# Mutating a minibinder against nitrogen regulatory protein P-II

The target is nitrogen regulatory protein P-II.

Target sequence: MKEIIAIVRMNKTSATKKALIEAGAAGFTATKVVGRGKMVKDTSAIEDRKKELLGITSEEDKASAEMLIDSFLNGARLFPRRMFNIMAHDDDVQKIIDAIMAANRTDYNVGDGKIFVLPLNDIVRVRTSETGDAAI

Starting binder sequence: DYVVKAIIQDNDVLIFVADRDKNGNTSVKERFLFEGFDSKEDAIKEVEKVAKVFKASAITIIILPDN

Structure prediction before any mutation:
Amino acid sequence: MKEIIAIVRMNKTSATKKALIEAGAAGFTATKVVGRGKMVKDTSAIEDRKKELLGITSEEDKASAEMLIDSFLNGARLFPRRMFNIMAHDDDVQKIIDAIMAANRTDYNVGDGKIFVLPLNDIVRVRTSETGDAAI
Amino acid sequence: DYVVKAIIQDNDVLIFVADRDKNGNTSVKERFLFEGFDSKEDAIKEVEKVAKVFKASAITIIILPDN
């Protein structure tokens, strides 16, 4: 059993949900992630993101935090994406990956998304106490 | 306190920044996907920078085999 982490563009959220359901994914969660694509020189909303990050920093740390945030964001444009977490049987992983890729293939530019596949030690269904593959 | 967890593959990194309370409960506050590093070493350096910004007390990094 594996965890599939798929990160897609926000405007592909609905298409990706439909593709996951159609591929037979037992369930999934969706959350926000902030992404940076390929580094581009002299580009960006660096100042906009810097302001957002400074907004979550305490007042007494602001000068030091600003310097670290500048280093962190150097040359990068950040944008929101959607992260899906899917738990799957080993033999279902490839069909779920293929469905996600098909739903997201319409854009061949930089920053098209990313899929991570991680092993899972165990899964427990709270309602039934089922464990492992039976809990998917 | 903040803790940082990261997953690295294909010189891309997914970073989770979580707040851990005194009881050990964690809540993810930020998620970052940074792509296109020249090396895994550069990706690891970026994780360390994120940890410094949030004053994280711990870093855990998982490196997956490249595709």

All structures and binding outcomes here are computed predictions, with no experiment behind them.

## 1. Glu35Leu

Carrying Glu35Leu, the binder probably binds more strongly than the starting sequence. Glu35, on the binder's third strand, forms a salt bridge with target Arg81 and a backbone hydrogen bond with target Arg36. Leucine gives up the bridge, keeps the backbone bond and settles against target Gly37 and Asp112. Placing an uncharged side chain beside the acidic Asp112 may outweigh the lost charge pair. This mutant becomes the parent sequence, on which further mutations are made.

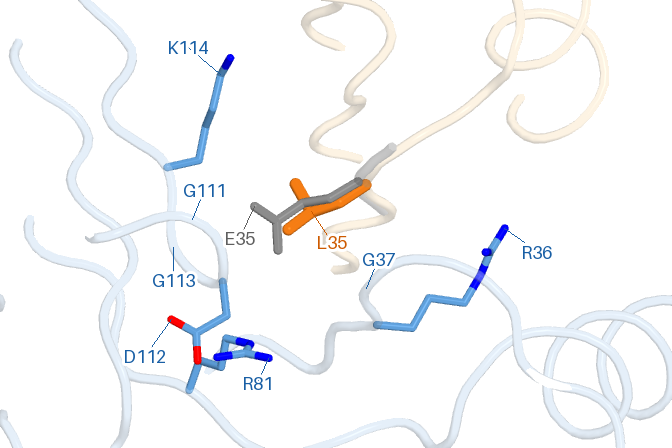
Glu35Leu, with the old side chain gray, the new one orange and target residues, including Arg36, Gly37, Arg81 and Asp112, blue. Only one of the repeated predictions is pictured each time, with dashes for its possible hydrogen bonds; a bond that most other predictions lack is treated as absent in the text.

## 2. Arg31Asp, Phe32Trp and Phe34Trp

The binder is altered by Arg31Asp, Phe32Trp and Phe34Trp. Its predicted grip on the target loosens greatly. On the parent's third strand, Arg31 lies against target Thr31, Val33 and Met83, Phe32 grazes target Val33 and Val34, and Phe34 meets target Arg36 and Leu78. The mutant cannot be placed reliably on the target. A shorter, acidic side chain and bulkier rings could each disturb this strand, so no single mutation takes the blame, and none is kept.

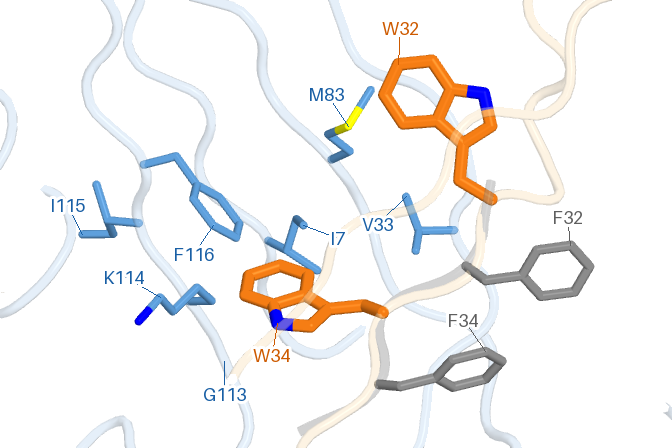
Phe34Trp and Phe32Trp overlaid on the parent's pose, with target Ile7, Val33, Met83, Lys114 and Phe116.

## 3. Phe34Tyr

Phe34Tyr is predicted to weaken binding. The binder's ring still rests against target Arg36 but loses target Leu78. Tyrosine adds only a hydroxyl group, which may be unwelcome beside that nonpolar leucine. The parent sequence keeps Phe34.

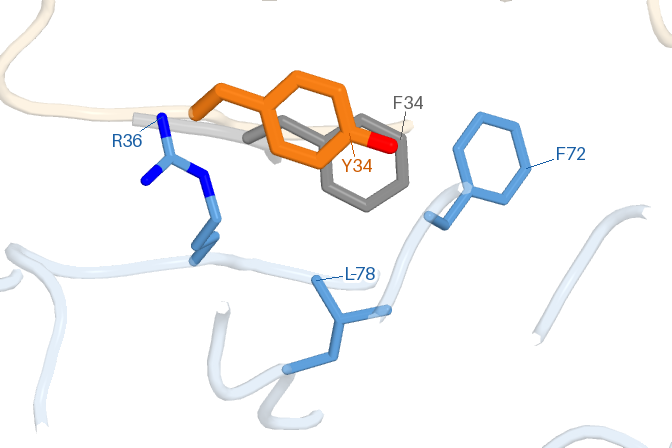
Phe34Tyr beside target Arg36, Phe72 and Leu78.

## 4. Asp12Tyr, Phe34Tyr and Val53Ile

If the binder is given Asp12Tyr, Phe34Tyr and Val53Ile, it will likely bind far worse. On its second strand, Asp12's salt bridge to target Lys114 gives way to a tyrosine that only brushes target Phe116. Position 53, in the binder's helix, has no lasting contact before or after.

The pose also moves. Tyr34 now meets target Ile7, Lys114 and Phe116 and bonds to the backbone of target Val34 and Arg36, normally the role of binder Leu33, while binder Arg31 leaves target Thr31 and Val33. This suggests that the strand slips by one residue. The mutant is set aside.

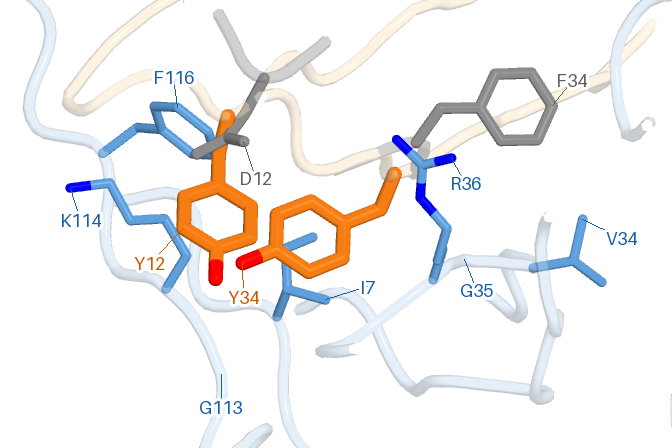
Phe34Tyr and Asp12Tyr with target Ile7, Val34, Arg36, Lys114 and Phe116.

## 5. Arg31Leu

Arg31Leu: probably a worse binder. Leucine touches the same target residues, Thr31, Val33 and Met83, and preserves the backbone hydrogen bond to target Val34, so the contacts do not explain the decline. Arginine's length or charge may matter, and it stays in the parent sequence.

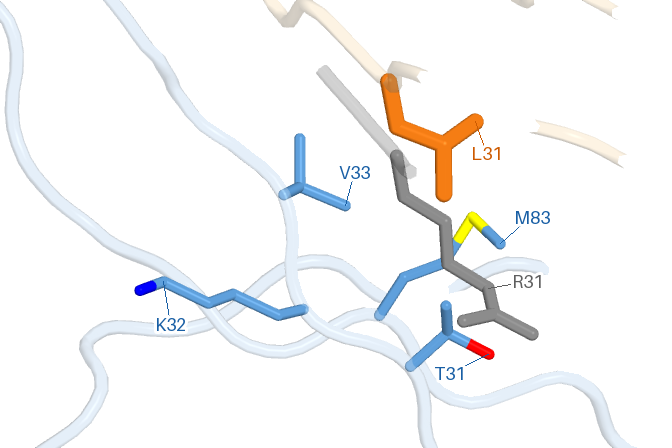
Arg31Leu with target Thr31, Lys32, Val33 and Met83.

## 6. Leu14Tyr

Carrying Leu14Tyr, the binder is probably weaker than the parent sequence. Leu14 projects from its second strand into a hydrophobic patch of target Ile5, Ile7 and Phe116. Tyrosine trades Ile5 for target Met83, and binder Phe16 loses its own contact with that methionine. The larger, more polar ring may crowd a site that leucine already fills. Leu14 is retained.

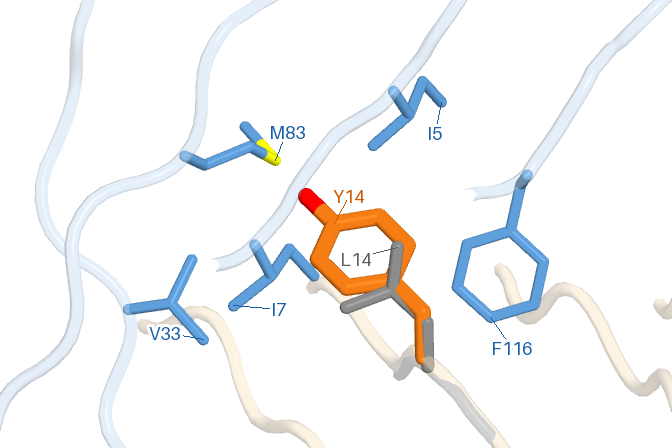
Leu14Tyr among target Ile5, Ile7, Val33, Met83 and Phe116.

## 7. Phe34Val

The binder is altered by Phe34Val. Its hold on the target is expected to loosen. Valine keeps target Arg36 but misses target Leu78, and binder Leu35 parts from target Gly37. Elsewhere, binder Gly36 gains a backbone hydrogen bond to target Lys38, and binder Asp38 and Glu46 form salt bridges with target Lys38 and Arg36, respectively. These polar gains apparently do not repay the lost packing, and the mutation is dropped.

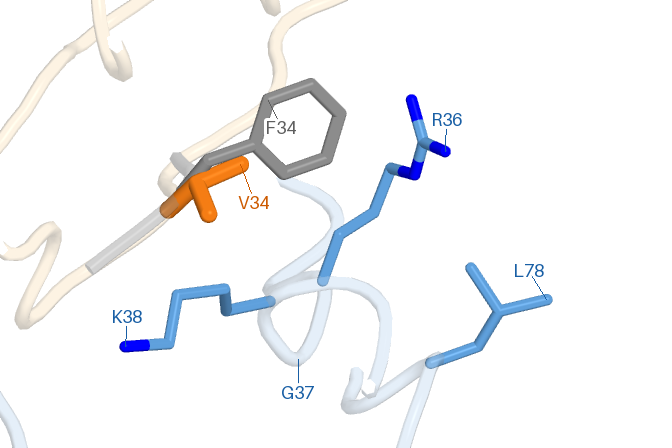
Phe34Val with target Arg36, Gly37, Lys38 and Leu78.

## 8. Phe34Gln

Phe34Gln weakens predicted binding. Glutamine adds a hydrogen bond to target Arg36, and binder Leu64 reaches target Phe116, but position 34 again loses target Leu78 and binder Leu35 loses target Gly37. Tyrosine, valine and glutamine all fall short, suggesting that this site prefers a flat, wholly nonpolar ring. Phe34 remains.

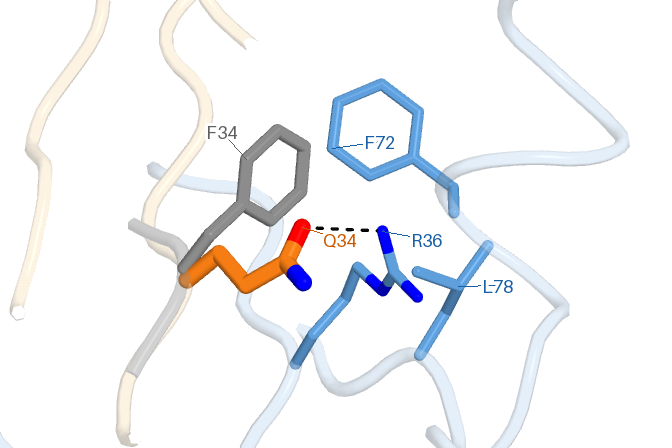
Phe34Gln near target Arg36, Phe72 and Leu78.

## 9. Ile7Val, Leu14Gln and Phe32His

Given Ile7Val, Leu14Gln and Phe32His, the binder will likely bind much more poorly. In the parent sequence, Ile7 on the first strand covers target Phe116 and Leu118, Leu14 fills the adjoining hydrophobic patch, and Phe32 skims target Val33 and Val34. No dependable bound structure emerges for the mutant. Each mutation reduces nonpolar surface, a plausible shared cause, but their effects cannot be separated. All are discarded.

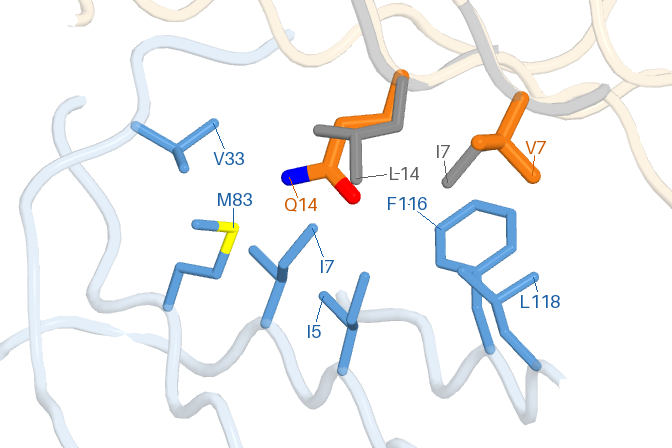
Leu14Gln and Ile7Val overlaid on the parent's pose, with target Ile5, Ile7, Phe116 and Leu118.

## 10. Lys52His

Lys52His: probably a neutral change. Neither side chain at this position in the binder's helix holds a contact with the target, which fits the result. Binder Leu14 picks up target Met83 without evident benefit, and the parent sequence is unchanged.

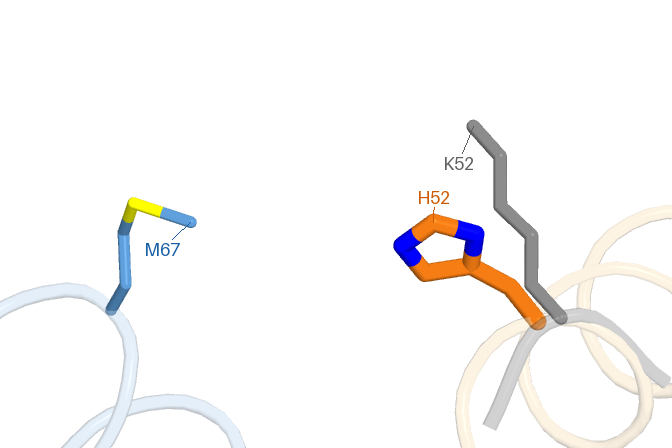
Lys52His with target Met67.

## 11. Leu14Arg, Arg31Asp and Leu35Gln

Carrying Leu14Arg, Arg31Asp and Leu35Gln, the binder is probably far weaker than the parent sequence. Its placement is too uncertain to show new contacts. In the parent's pose, Arg14 would bring a charge among target Ile5, Ile7 and Phe116, Asp31 would offer less surface to target Val33 and Met83, and Gln35 would replace the leucine beside target Gly37 and Asp112. Any of these could contribute, and none is carried forward.

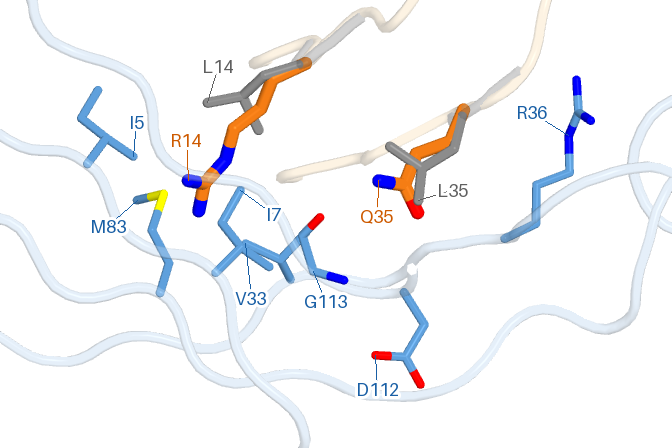
Leu35Gln and Leu14Arg overlaid on the parent's pose, with target Ile5, Ile7, Arg36 and Asp112.

## 12. Asp12Asn

The binder is altered by Asp12Asn. Its modelled grip loosens sharply. Binder Asp12 lies against target Lys114 and forms a salt bridge with it, whereas the mutant has no trustworthy bound arrangement. Asparagine is nearly the same size but neutral, so this lone mutation points to the negative charge as the important feature. Asp12 stays.

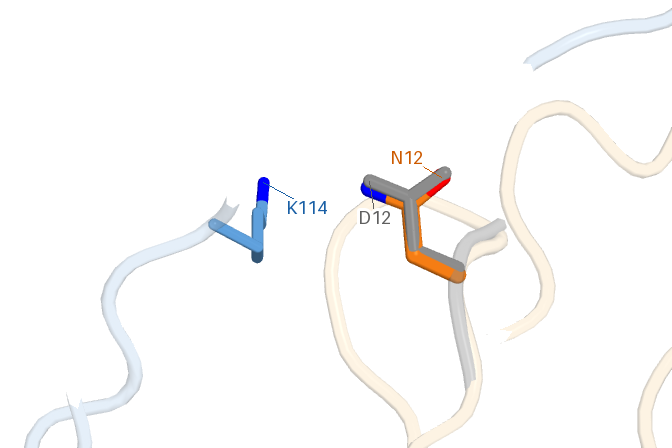
Asp12Asn beside target Lys114.

## 13. Gln9Ala, Asp12Ser and Leu35Glu

Together, Gln9Ala, Asp12Ser and Leu35Glu are predicted to weaken binding. Ala9, on the binder's first strand, still touches target Phe116. Ser12 only grazes target Lys114, which loses its salt bridges to binder positions 10 and 12. The restored Glu35 keeps target Gly37 and the backbone bond to target Arg36, but loses target Asp112. Lost charge pairing is a reasonable explanation, though it is not isolated here. The parent sequence stands.

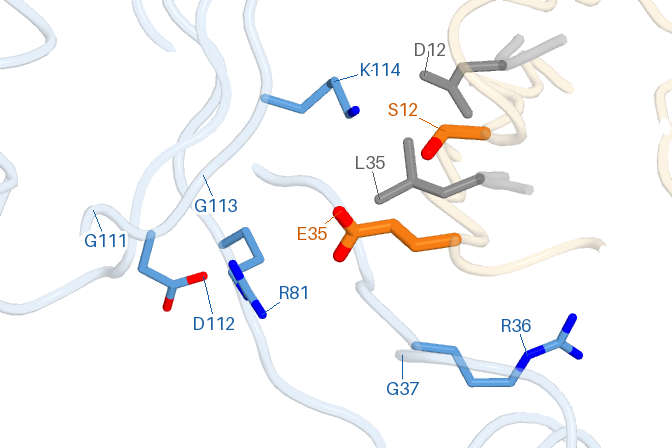
Leu35Glu and Asp12Ser with target Arg36, Gly37, Arg81, Asp112 and Lys114.

## 14. Leu33Phe

If the binder is given Leu33Phe, it will likely bind the target better. Leu33, on its third strand, touches target Ile7, Lys114 and Phe116. Of these, phenylalanine keeps only Ile7, but it also spreads along target Val33, Val34, Gly35 and Arg36 and reaches target Arg81, with the backbone hydrogen bonds intact. The broad ring seems to fill the space beside the paired strands more fully.

Binder Gln9 also gains a hydrogen bond to target Lys114, binder Leu14 exchanges target Ile7 for Met83, and binder Leu35 leaves target Asp112. Leu33Phe joins Glu35Leu in the parent sequence.

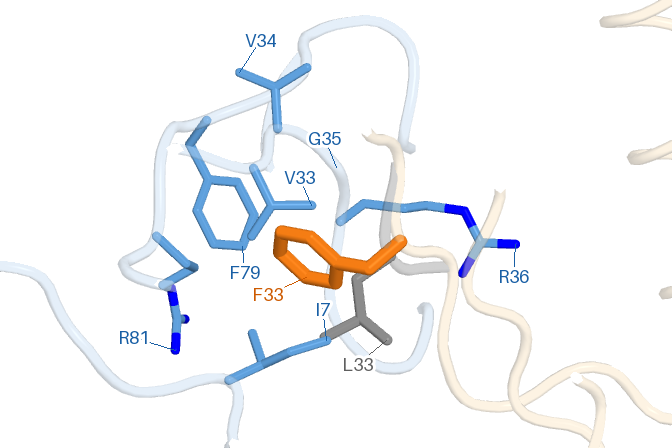
Leu33Phe with target Ile7, Val33 through Arg36, Phe79 and Arg81.

## 15. Asn11Gly, Glu30Val and Lys49Arg

Asn11Gly, Glu30Val and Lys49Arg: probably a worse binder. The original residues, in a binder loop, the third strand and the helix, make no persistent target contact. Arg49 gains a salt bridge to target Glu47, but binder Arg31 loses target Thr31, and binder Phe32 and Phe33 lose their packing against target Val34. Poorer seating of this strand may outweigh the gains elsewhere. The mutant is not adopted.

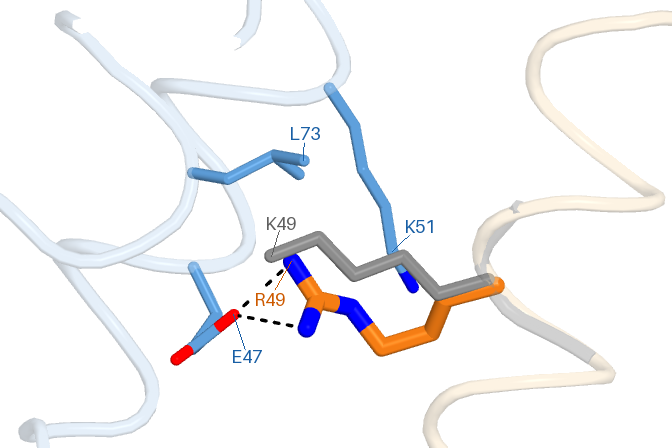
Lys49Arg with target Glu47, Lys51 and Leu73, the parent overlaid on the mutant's pose.

## 16. Ile7Ala, Asp12Gln and Leu64Ile

Carrying Ile7Ala, Asp12Gln and Leu64Ile, the binder probably binds far more weakly than the parent sequence. Without a reliable model of the complex, only the old contacts offer clues. Alanine would leave target Phe116 and Leu118 less covered, glutamine cannot form the salt bridge to target Lys114, and isoleucine reshapes a binder loop residue that touches target Leu118. The lost charge is a suspect, given Asp12Asn, but the others may contribute. None is kept.

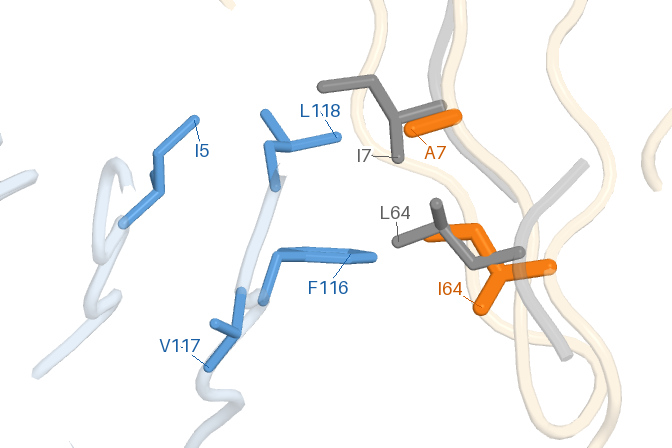
Leu64Ile and Ile7Ala overlaid on the parent's pose, with target Ile5, Phe116, Val117 and Leu118.

## 17. Asp1Gly, Asn11Gly and Lys49Arg

The binder is altered by Asp1Gly, Asn11Gly and Lys49Arg. Its predicted grip tightens. None of these positions, in the first strand, a loop and the helix, holds a target contact before or after. Binder Leu35 gains target Gly113, but the contacts otherwise leave the improvement unexplained. Asn11Gly and Lys49Arg also occur in mutant 15, so the difference could reflect adding Asp1Gly, keeping Glu30, or both. All three mutations enter the parent sequence.

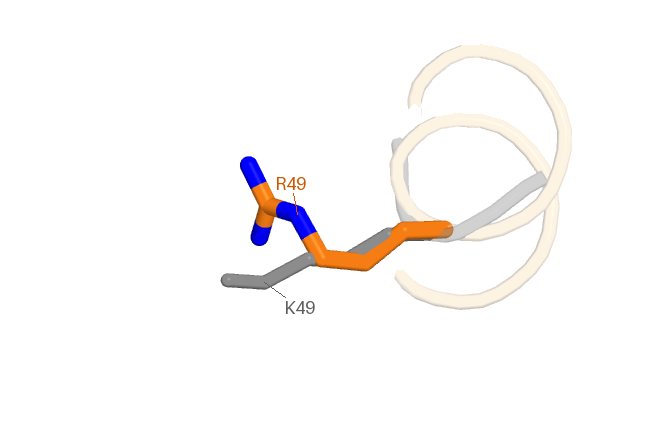
Lys49Arg, with no target residue near enough to draw.

## 18. Phe34Ile

Phe34Ile is predicted to weaken binding greatly. Isoleucine touches target Arg36, as phenylalanine does, but binder Leu35 loses a backbone hydrogen bond to that arginine. Phe34 no longer reaches target Leu78 in this parent, so that contact cannot be the whole reason it is preferred. Its ring may help position Arg36 and the neighbouring binder backbone. Phe34 is kept.

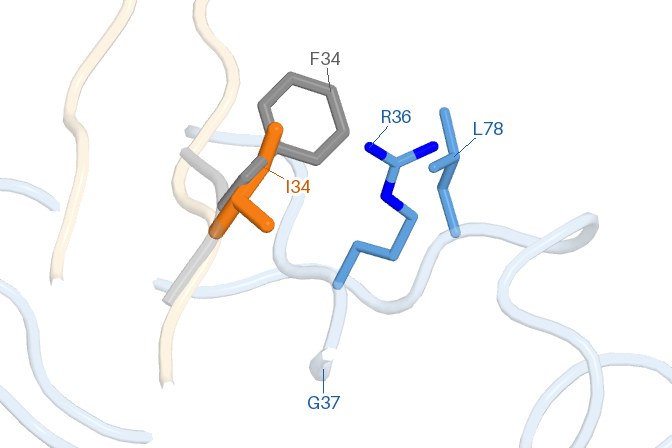
Phe34Ile with target Arg36, Gly37 and Leu78.

## The final design and what the target favors

The best design is mutant 17, which carries Asp1Gly, Asn11Gly, Leu33Phe, Glu35Leu and Lys49Arg. It is predicted to bind far better than the starting sequence, through a confidently modelled interface.

Final binder sequence: GYVVKAIIQDGDVLIFVADRDKNGNTSVKERFFFLGFDSKEDAIKEVERVAKVFKASAITIIILPDN

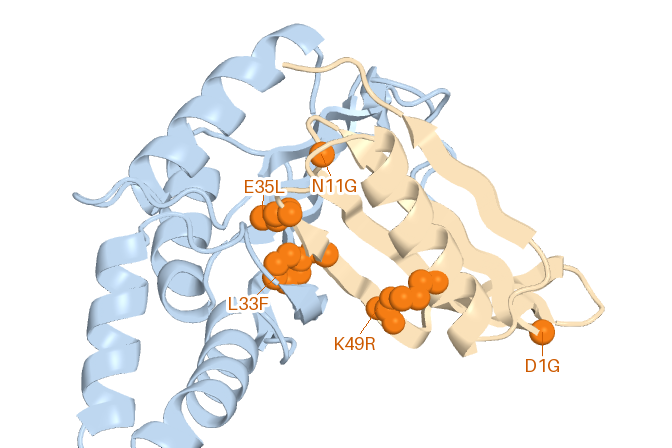
The whole final complex, with the target pale blue, the binder pale orange and side chains that differ from the start as orange spheres.

The predictions favor a binder whose third strand pairs with the backbone of target Val34 and Arg36 through positions 31, 33 and 35. Along that strand they prefer arginine at 31, over target Thr31, Val33 and Met83; a broad phenylalanine at 33, reaching target Ile7, Phe79 and Arg81; phenylalanine at 34, against target Arg36; and nonpolar leucine at 35, near target Gly37 and Gly113.

Beside this strand, they favor hydrophobic binder residues (Ile7, Leu14, Phe16 and Leu64) covering target Ile5, Met83, Phe116 and Leu118. Target Lys114 calls for a negative charge at binder position 12, supported by binder Asp10 and Gln9.

The predictions argue against neutralizing binder Asp12, putting a bulky or polar side chain at position 14, shortening Arg31, or replacing Phe34, even with tyrosine. They also give little reason to pursue outlying salt bridges at the cost of packing along the paired strands.